Nanobody recognition of a molybdate-transporting ATPase

The target was a molybdate-transporting ATPase from Cellulosilyticum, or possibly one domain of it. All structures and changes in binding described here were computed by a model, not measured.

Target sequence: MLKMEGIKKNYGKKQVLKGVDLKIEEGECLGIIGPNGSGKSTLLSIMVGALKPTEGERFIQGKIGYVPQDNALMEELTVKDNLEFWAAAHNKHINEILHTAYFKEVLGLEDMLKEKVKHLSGGMKKRVNIGIALIDDPQYIVLDEPCSALDIIYKNEVIDYLLELKQKGKTIIYTSHSGDEIERLCDRVCILKEGTIIKEAKLAELRTENKECSTFDEMVYRLLA

Starting nanobody: QVQLQESGGGLVQPGGSLRLSCAASGLGPYLRVVGWFRQAPGKEREFVAMINWRSGSTDYADSVKGRFTISRDNGKNTVYLQMDSLKPEDTAVYYCAAPYKYRYDGYNGVPFLSWGQGTQVTVSS

Predicted complex (target, then binder):
């Protein structure tokens, strides 16, 4: 279970999060939608434990894999070097990781091991980031706008992979300001605006409540207005 | 959180030598790889060298091979960059970096890439 109660975050006098309550059930994918500056990355940083809240409590019972918006990859080094480093951080050898079906068959990392990260496409870099996040077999996978600025081909690769993880029982928290990504991947959504959750619902309920909207993006736009 | 602090920069003539140090504090025993990077004015940060803490293996950018040597002190959580035969082109702010895992309420958390604040190396012709 992942739970957040009354989460606030201030930087001096600026309130970035103004009291966020959130509960995430195992095996679901929760989408967090909001404009830039709404507090999405701050909320995720607090959720994963990277940033201490000013007020409030969080509870996480399980391992977390985190894919930040800005990657933690050493771009002048090869994919293999990055994987060896992060495997060593978990007291593992890279061979223990490369033999797993998800590294070989789903991520396709074996074919890019000798490539320097700086030469990878954006989608390939995200696959490496996701691979690193999965090394310790986490229960929760938290992704901060992982498809931002990707072309359609690489966006589809990332989303298809995340759907496979969800089918295997992983719990996913996915941020985006794009409704099509949320609609394809998520079971439930939260809409974050100016540091607060203004709506939380299952996708089916949102559709029923807003059936006059022709697209999910239109619905999100109206809710943010 | 792991804090990295560089030292040993300064002004040197071409052909001279400097030894940079990167000291880790906080969660220093969890270091597994440390790299050196540099950024000249108006340029992107570039890789210089790295050392794998466990194996001792090293890697270098082509531009510094044979001139720079990265090493570690087993007892002090400190990585060194010995820079010999310095050229004006080596003028830059030098940063150390280390990936690590962190949670504010524990360790074995999520991945981060920590950077030091940098130390200036100036090679004046």
């Amino acid at each position: 279970m992942l739970k957040m109660e009354g989460i606030k975050k201030n930087y001096g006098k600026k309130q970035v999060l103004k009291g966020v309550d959130l509960k995430i059930e195992e095996g679901e994918c929760l989408g967090i939608i909001g404009p830039n500056g709404s507090g999405k990355s701050t909320l995720l940083s607090i959720m994963v434990g990277a940033l201490k809240p000013t007020e409030g409590e969080r509870f996480i019972q399980g391992k977390i894999g985190y894919v930040p918006q800005d990657n933690a990859l050493m771009e002048e080094l090869t994919v293999k070097d990055n994987l060896e480093f992060w495997a060593a951080a978990h007291n593992k050898h890279i061979n223990e990781i490369l033999h797993t079906a998800y590294f070989k068959e789903v991520l396709g990392l074996e074919d890019m091991l000798k490539e320097k990260v700086k030469h990878l496409s954006g989608g390939m870099k995200k696959r490496v980031n996701i691979g690193i996040a999965l090394i310790d077999d986490p229960q929760y996978i938290v992704l901060d706008e992982p498809c931002s600025a990707l072309d359609i081909i690489y966006k589809n690769e990332v989303i298809d992979y995340l759907l496979e993880l969800k089918q295997k029982g992983k719990t996913i928290i996915y941020t985006s300001h794009s409704g099509d990504e949320i609609e394809r991947l998520c079971d439930r959504v939260c809409i974050l605006k100016e540091g607060t959750i203004i709506k939380e619902a299952k996708l089916a309920e949102l559709r029923t409540e807003n059936k006059e909207c022709s697209t999910f993006d239109e619905m999100v736009y109206r809710l943010l207005a | 959180q792991v804090q990295l602090q560089e030292s040993g920069g300064g002004l040197v003539q071409p052909g001279g030598s400097l030894r940079l140090s990167c000291a880790a504090s906080g969660l220093g025993p969890y270091l597994r790889v440390v790299g050196w990077f540099r950024q000249a004015p108006g340029k992107e940060r570039e890789f210089v060298a790295m050392i794998n803490w466990r194996s001792g293996s090293t890697d270098y950018a082509d531009s510094v091979k044979g001139r720079f040597t990265i090493s570690r002190d087993n007892g002090k959580n400190t990585v060194y960059l010995q820079m010999d035969s310095l050229k004006p082109e080596d003028t830059a702010v030098y940063y150390c970096a280390a990936p690590y895992k962190y949670r504010y309420d524990g360790y074995n958390g999520v991945p981060f890439l920590s950077w030091g604040q940098g130390t200036q190396v100036t090679v004046s012709s």

Residues are numbered sequentially along each chain, not by an antibody scheme. The starting design met the target mainly through CDR3, its third binding loop. Binder Val33, Pro99 and Pro111 gathered around the target's helical Phe85 and Trp86, while binder Phe37 and Leu113 covered target Met74. Elsewhere, binder Tyr104 lay along the target loop from Gly49 to Pro53, and binder Asp105 paired with target Arg58. Each candidate was made from the best design so far, called the parent, and compared with it.

1. Arg54Phe/Asp105Ser replaced a CDR2 arginine that grazed target Asn91 and the aspartate that formed a salt bridge with target Arg58. The candidate ranked worse and was set aside. It could not be placed reliably on the target. Loss of the charge pair is a plausible cause, though the swaps were not separated.

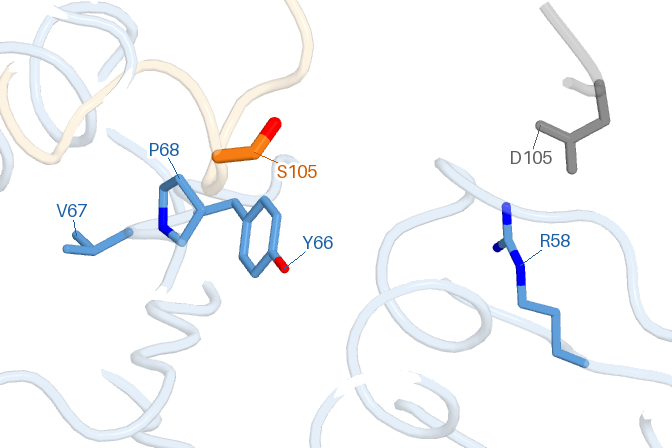
Asp105Ser laid onto the parent's pose near target Arg58 and Tyr66, with the old side chain gray, the new one orange and target residues blue. Here and below, any dashes link polar atoms that lie close in one sampled model; a bond that most other predictions lack is treated as absent in the text.

2. Arg32Tyr/Tyr100Phe changed a CDR1 arginine resting on target Ala89 and a CDR3 tyrosine in faint contact with target Trp86. Predicted binding was worse, so the parent stayed. With no dependable pose, neither the added ring nor the missing hydroxyl could be blamed.

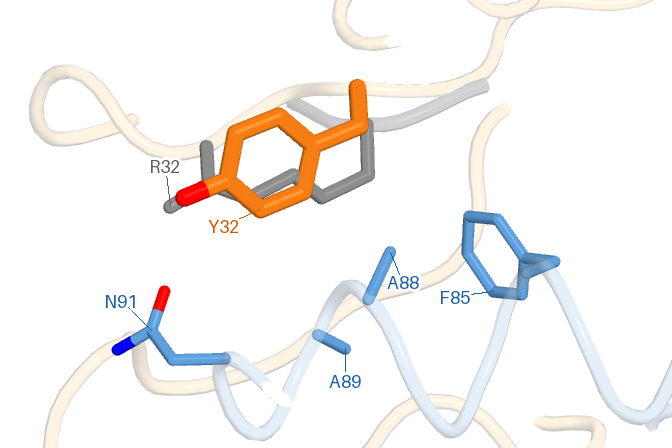
Arg32Tyr laid onto the parent's pose beside target Phe85, Ala88, Ala89 and Asn91.

3. Arg54Tyr altered only the arginine that brushed target Asn91. This candidate ranked better and became the parent. The tyrosine found no lasting partner, but binder Arg45 and Asn108 gained hydrogen bonds to target Glu76 and Ile64, respectively, and binder Arg103 no longer sat near the like charge of target Arg58. The benefit therefore seems to have been indirect.

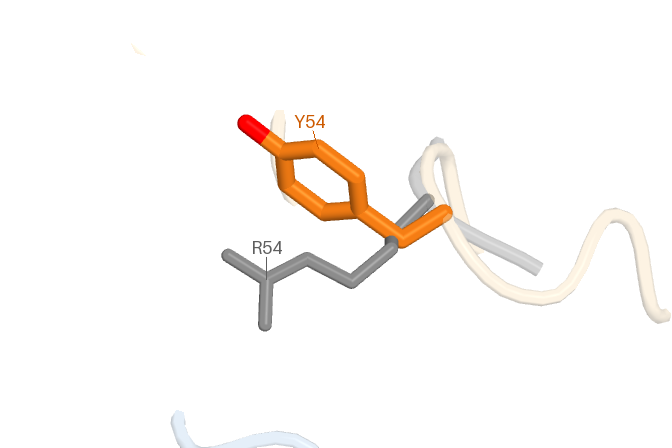
Arg54Tyr, with the old binder laid onto the new pose and no target residue close enough to draw.

4. In Tyr104Arg/Leu113Lys, two CDR3 residues became positively charged. The tyrosine had touched target Lys52 and shared a backbone hydrogen bond with Gly49, and the leucine had lain against target Met74 and Phe85. The candidate ranked far worse and was dropped. No reliable pose emerged, but charge repulsion near Lys52 and a charge in a nonpolar patch could each have been costly.

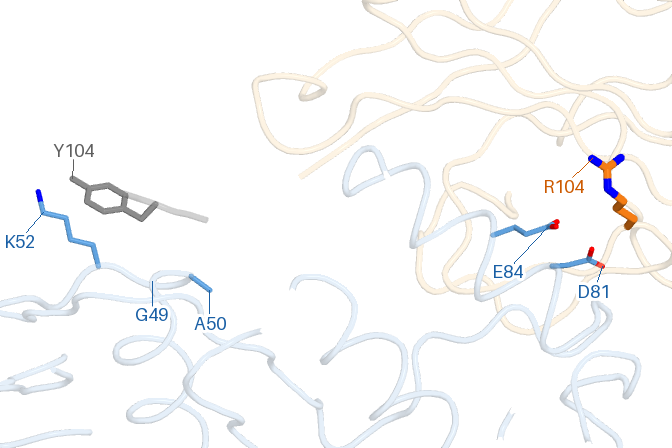
Tyr104Arg laid onto the parent's pose among target Gly49, Lys52, Asp81 and Glu84.

5. Arg32Met/Gly109Leu replaced an arginine that now just reached target Ala89 and a CDR3 glycine whose backbone bonded to that of target Val48. The pair was predicted to bind worse and was not kept. Its pose was uncertain. Leucine may have disfavored a backbone shape open to glycine, although the methionine could also have been responsible.

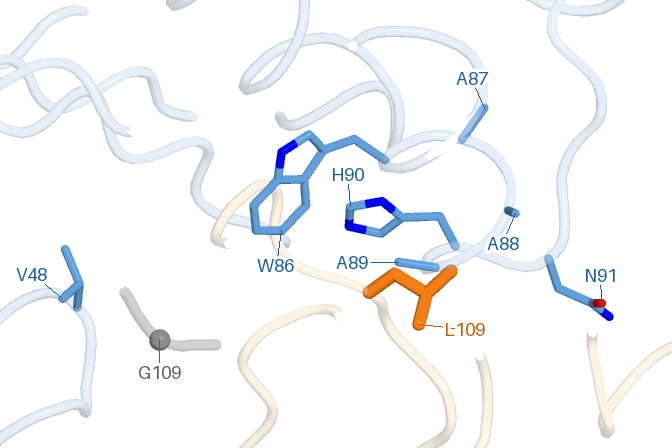
Gly109Leu laid onto the parent's pose near target Val48 and Trp86 through Asn91.

6. Pro99Ile exchanged a proline early in CDR3 that sat against target Phe85 and Trp86. It ranked far better and was carried forward. Isoleucine kept both aromatic partners and added target Ala89, suggesting that its larger, branched side chain filled this hydrophobic surface more completely. In the binder's framework, Glu44 and Arg45 also gained contact with target Lys116 and Leu77, though some hydrogen bonds were lost.

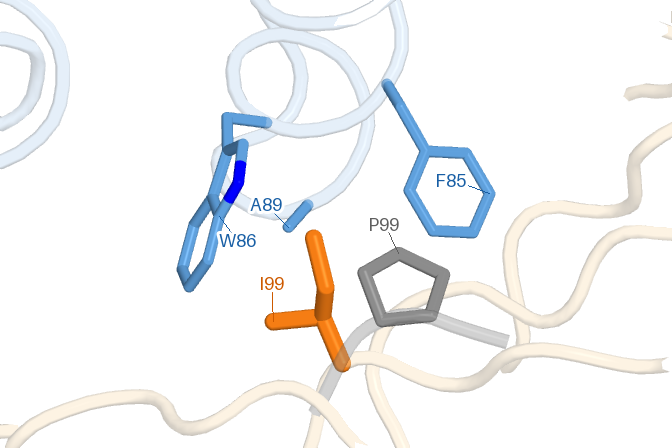
Pro99Ile with target Phe85, Trp86 and Ala89.

7. Pro111Leu changed a later CDR3 proline, which lay on target Trp86 and His90. The ranking was essentially unchanged, and the parent was retained. Leucine held those contacts and also reached target Ala89, so extra contact with that alanine was apparently not enough in itself.

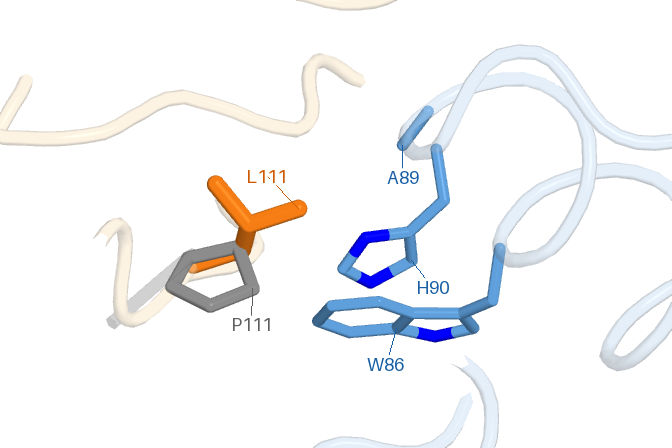
Pro111Leu with target Trp86, Ala89 and His90.

8. Val110Phe/Leu113Gly enlarged a valine nestled among target Val48, Ile64 and Tyr66, and removed a leucine side chain from target Phe85 and Trp86. Predicted binding was far worse, and the parent stood. The phenylalanine met target Gly65, Tyr66, Trp86 and Ala133, while the glycine scarcely reached Trp86. Lost hydrophobic cover, an oversized ring or both may explain the decline.

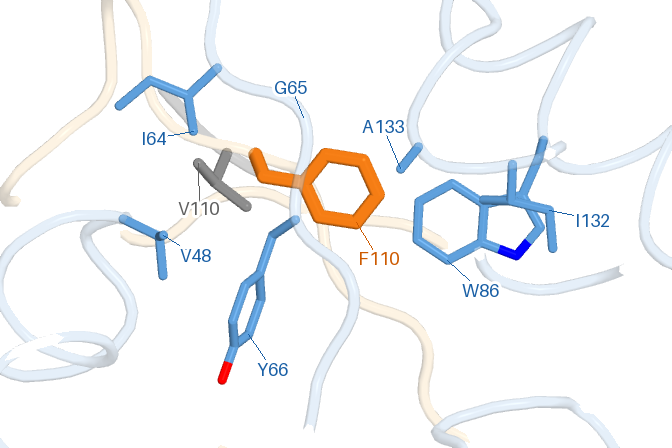
Val110Phe amid target Val48, Ile64, Tyr66, Trp86 and Ala133.

9. Gly35Tyr put a ring on a CDR1 glycine that only skimmed target Phe85. It ranked far worse and was discarded. The tyrosine contacted target Met74 and Phe85 and hydrogen-bonded to the latter's backbone, but binder Val33, Arg45 and Met50 lost their contacts with target Phe85, Leu77 and Ala88. The added bulk probably disturbed an already close fit.

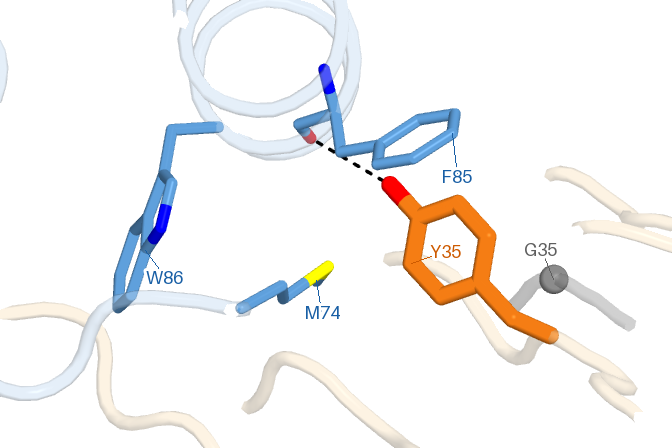
Gly35Tyr with target Met74, Phe85 and Trp86.

10. Tyr54Ser/Asn108Tyr changed residues in CDR2 and CDR3 that had no persistent target contact in the parent. Ranking better, this candidate took over as parent. The serine grazed target Asn91. The new tyrosine lay against target Lys63 and Ile64 and hydrogen-bonded to Asp136 and, through its backbone, to Arg58. A ring with a polar tip suits such a mixed surface, but its contribution cannot be separated from the serine's.

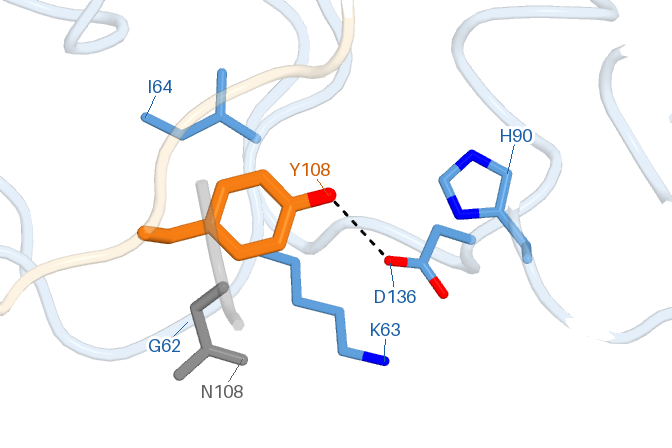
Asn108Tyr with target Lys63, Ile64, His90 and Asp136.

11. Pro29Val/Arg32Lys altered CDR1 at a proline with no stable partner and an arginine that touched target Ala89 and bonded to its backbone. The candidate ranked level with the parent and was not adopted. Valine stayed clear of the target, and lysine kept the contact without the hydrogen bond, which suggests that the bond was dispensable.

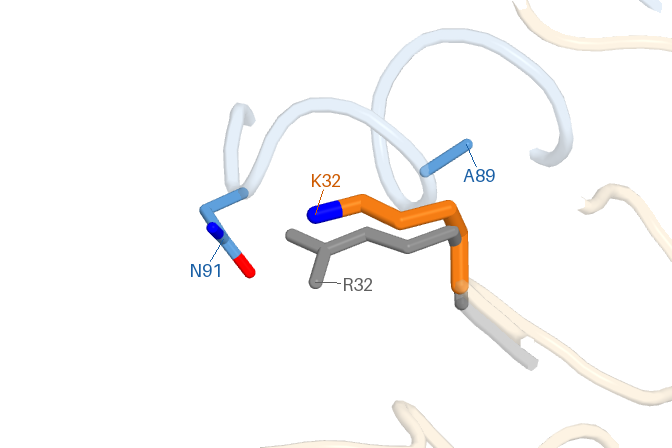
Arg32Lys beside target Ala89 and Asn91.

12. Pro111Thr introduced a small polar residue where proline rested on target Trp86. It was predicted to bind worse, leaving the parent in place. Threonine made only glancing contact with target Trp86 and His90, and binder Tyr104 lost hydrogen bonds to target Ile46 and Arg58 while gaining one to Gly49. Since leucine had been tolerated, nonpolar contact probably mattered more here than proline's rigidity.

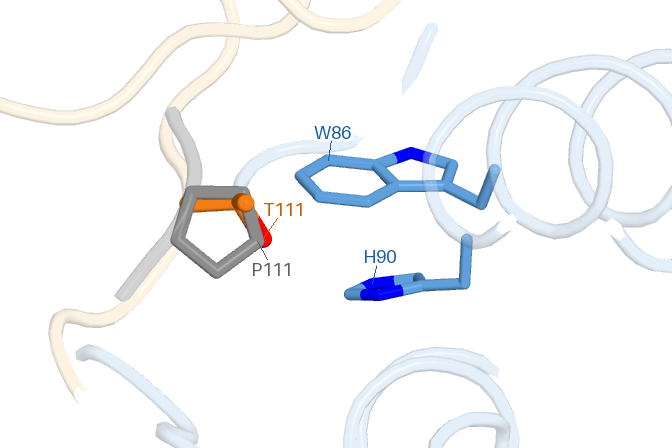
Pro111Thr beside target Trp86 and His90.

13. Val110Ala/Pro111Leu trimmed the valine lying among target Val48, Ile64 and Tyr66 and enlarged the proline on target Trp86. Predicted binding held about steady, and the parent remained. Alanine kept the contact and backbone hydrogen bond with target Val48 but lost the other two partners, while leucine covered target Trp86 and His90. Either the valine's bulk was unnecessary or other contacts compensated.

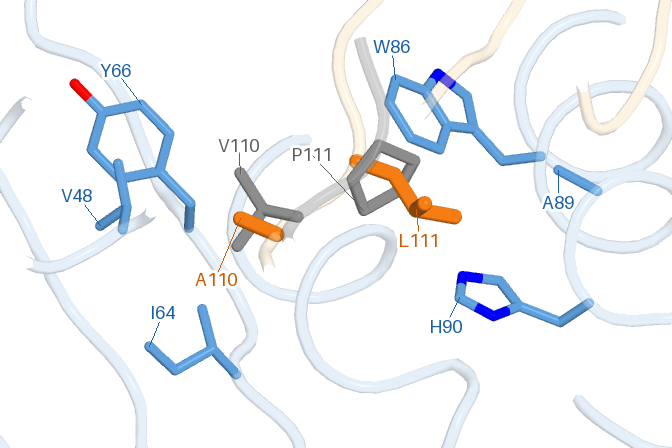
Val110Ala/Pro111Leu with target Val48, Ile64, Tyr66, Trp86 and His90.

14. Gly106Pro stiffened CDR3 at a glycine that had no regular contact with the target. It ranked about the same and was not retained. Proline likewise found no partner, and the loop seemed to accommodate it by trading some contacts for others.

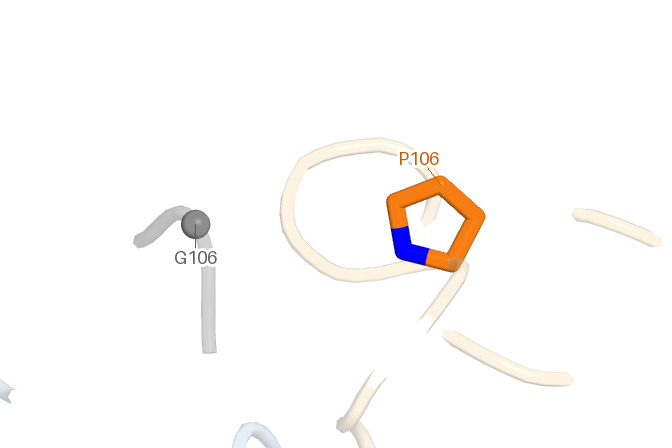
Gly106Pro, with the old binder laid onto the new pose and no target residue within drawing range.

15. Arg103Ser/Pro111Leu replaced a CDR3 arginine at the fringe of target Gly49 and Arg58, along with the proline on target Trp86. The ranking showed no clear change, so the parent was kept. Serine settled against target Gly49, and leucine again spanned target Trp86 and His90. Removing a positive charge near Arg58 brought no evident gain in this pairing.

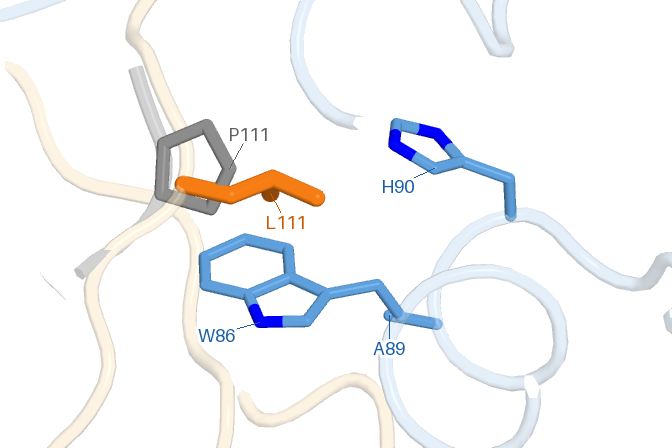
Pro111Leu near target Trp86, Ala89 and His90.

16. Arg103Pro changed that arginine alone, with its light contacts to target Gly49 and Arg58. The candidate was predicted to bind much like the parent, which stayed. Proline made no lasting contact, implying that the arginine had contributed little overall.

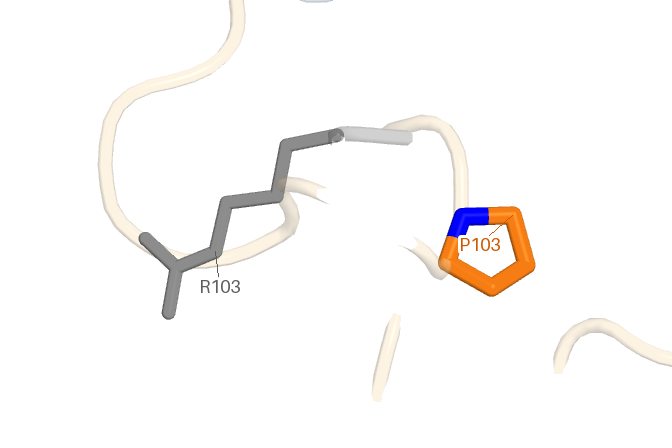
Arg103Pro, with the old binder laid onto the new pose and no target residue near enough to show.

The best design was candidate 10, which differed from the start by Arg54Ser/Pro99Ile/Asn108Tyr. It ranked far better than the starting nanobody, and its interface was predicted with confidence.

Final sequence: QVQLQESGGGLVQPGGSLRLSCAASGLGPYLRVVGWFRQAPGKEREFVAMINWSSGSTDYADSVKGRFTISRDNGKNTVYLQMDSLKPEDTAVYYCAAIYKYRYDGYYGVPFLSWGQGTQVTVSS

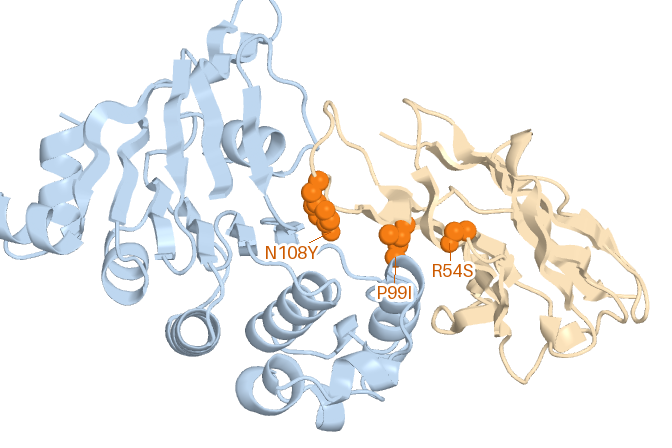
The final complex, with the target pale blue, the binder pale orange and side chains that differ from the start as orange spheres.

The predictions favor a binder that fits nonpolar side chains closely over target Met74, Phe85, Trp86 and Ala89. Isoleucine at binder position 99 has the clearest support, with Val33, Phe37 and Leu113 sharing that surface and either proline or leucine serving at 111. Around this core, the favored design combines rings and polar contacts: binder Tyr104 along the target's Gly49 loop, Asp105 opposite target Arg58, and Tyr108 reaching target Asp136. The evidence for these three, and for Leu113, comes from contacts and paired swaps. Binder positions 29, 103 and 106 appear tolerant, 32 accepts lysine, and 54 need not be arginine.

The predictions disfavor a bulky ring at binder position 35 and a small polar residue such as threonine at 111. Less certainly, because the swaps came in pairs, they advise against positive charge at 104 or 113, stripping the side chain from 113, enlarging Gly109 or Val110, and giving up the charges at 32 and 105.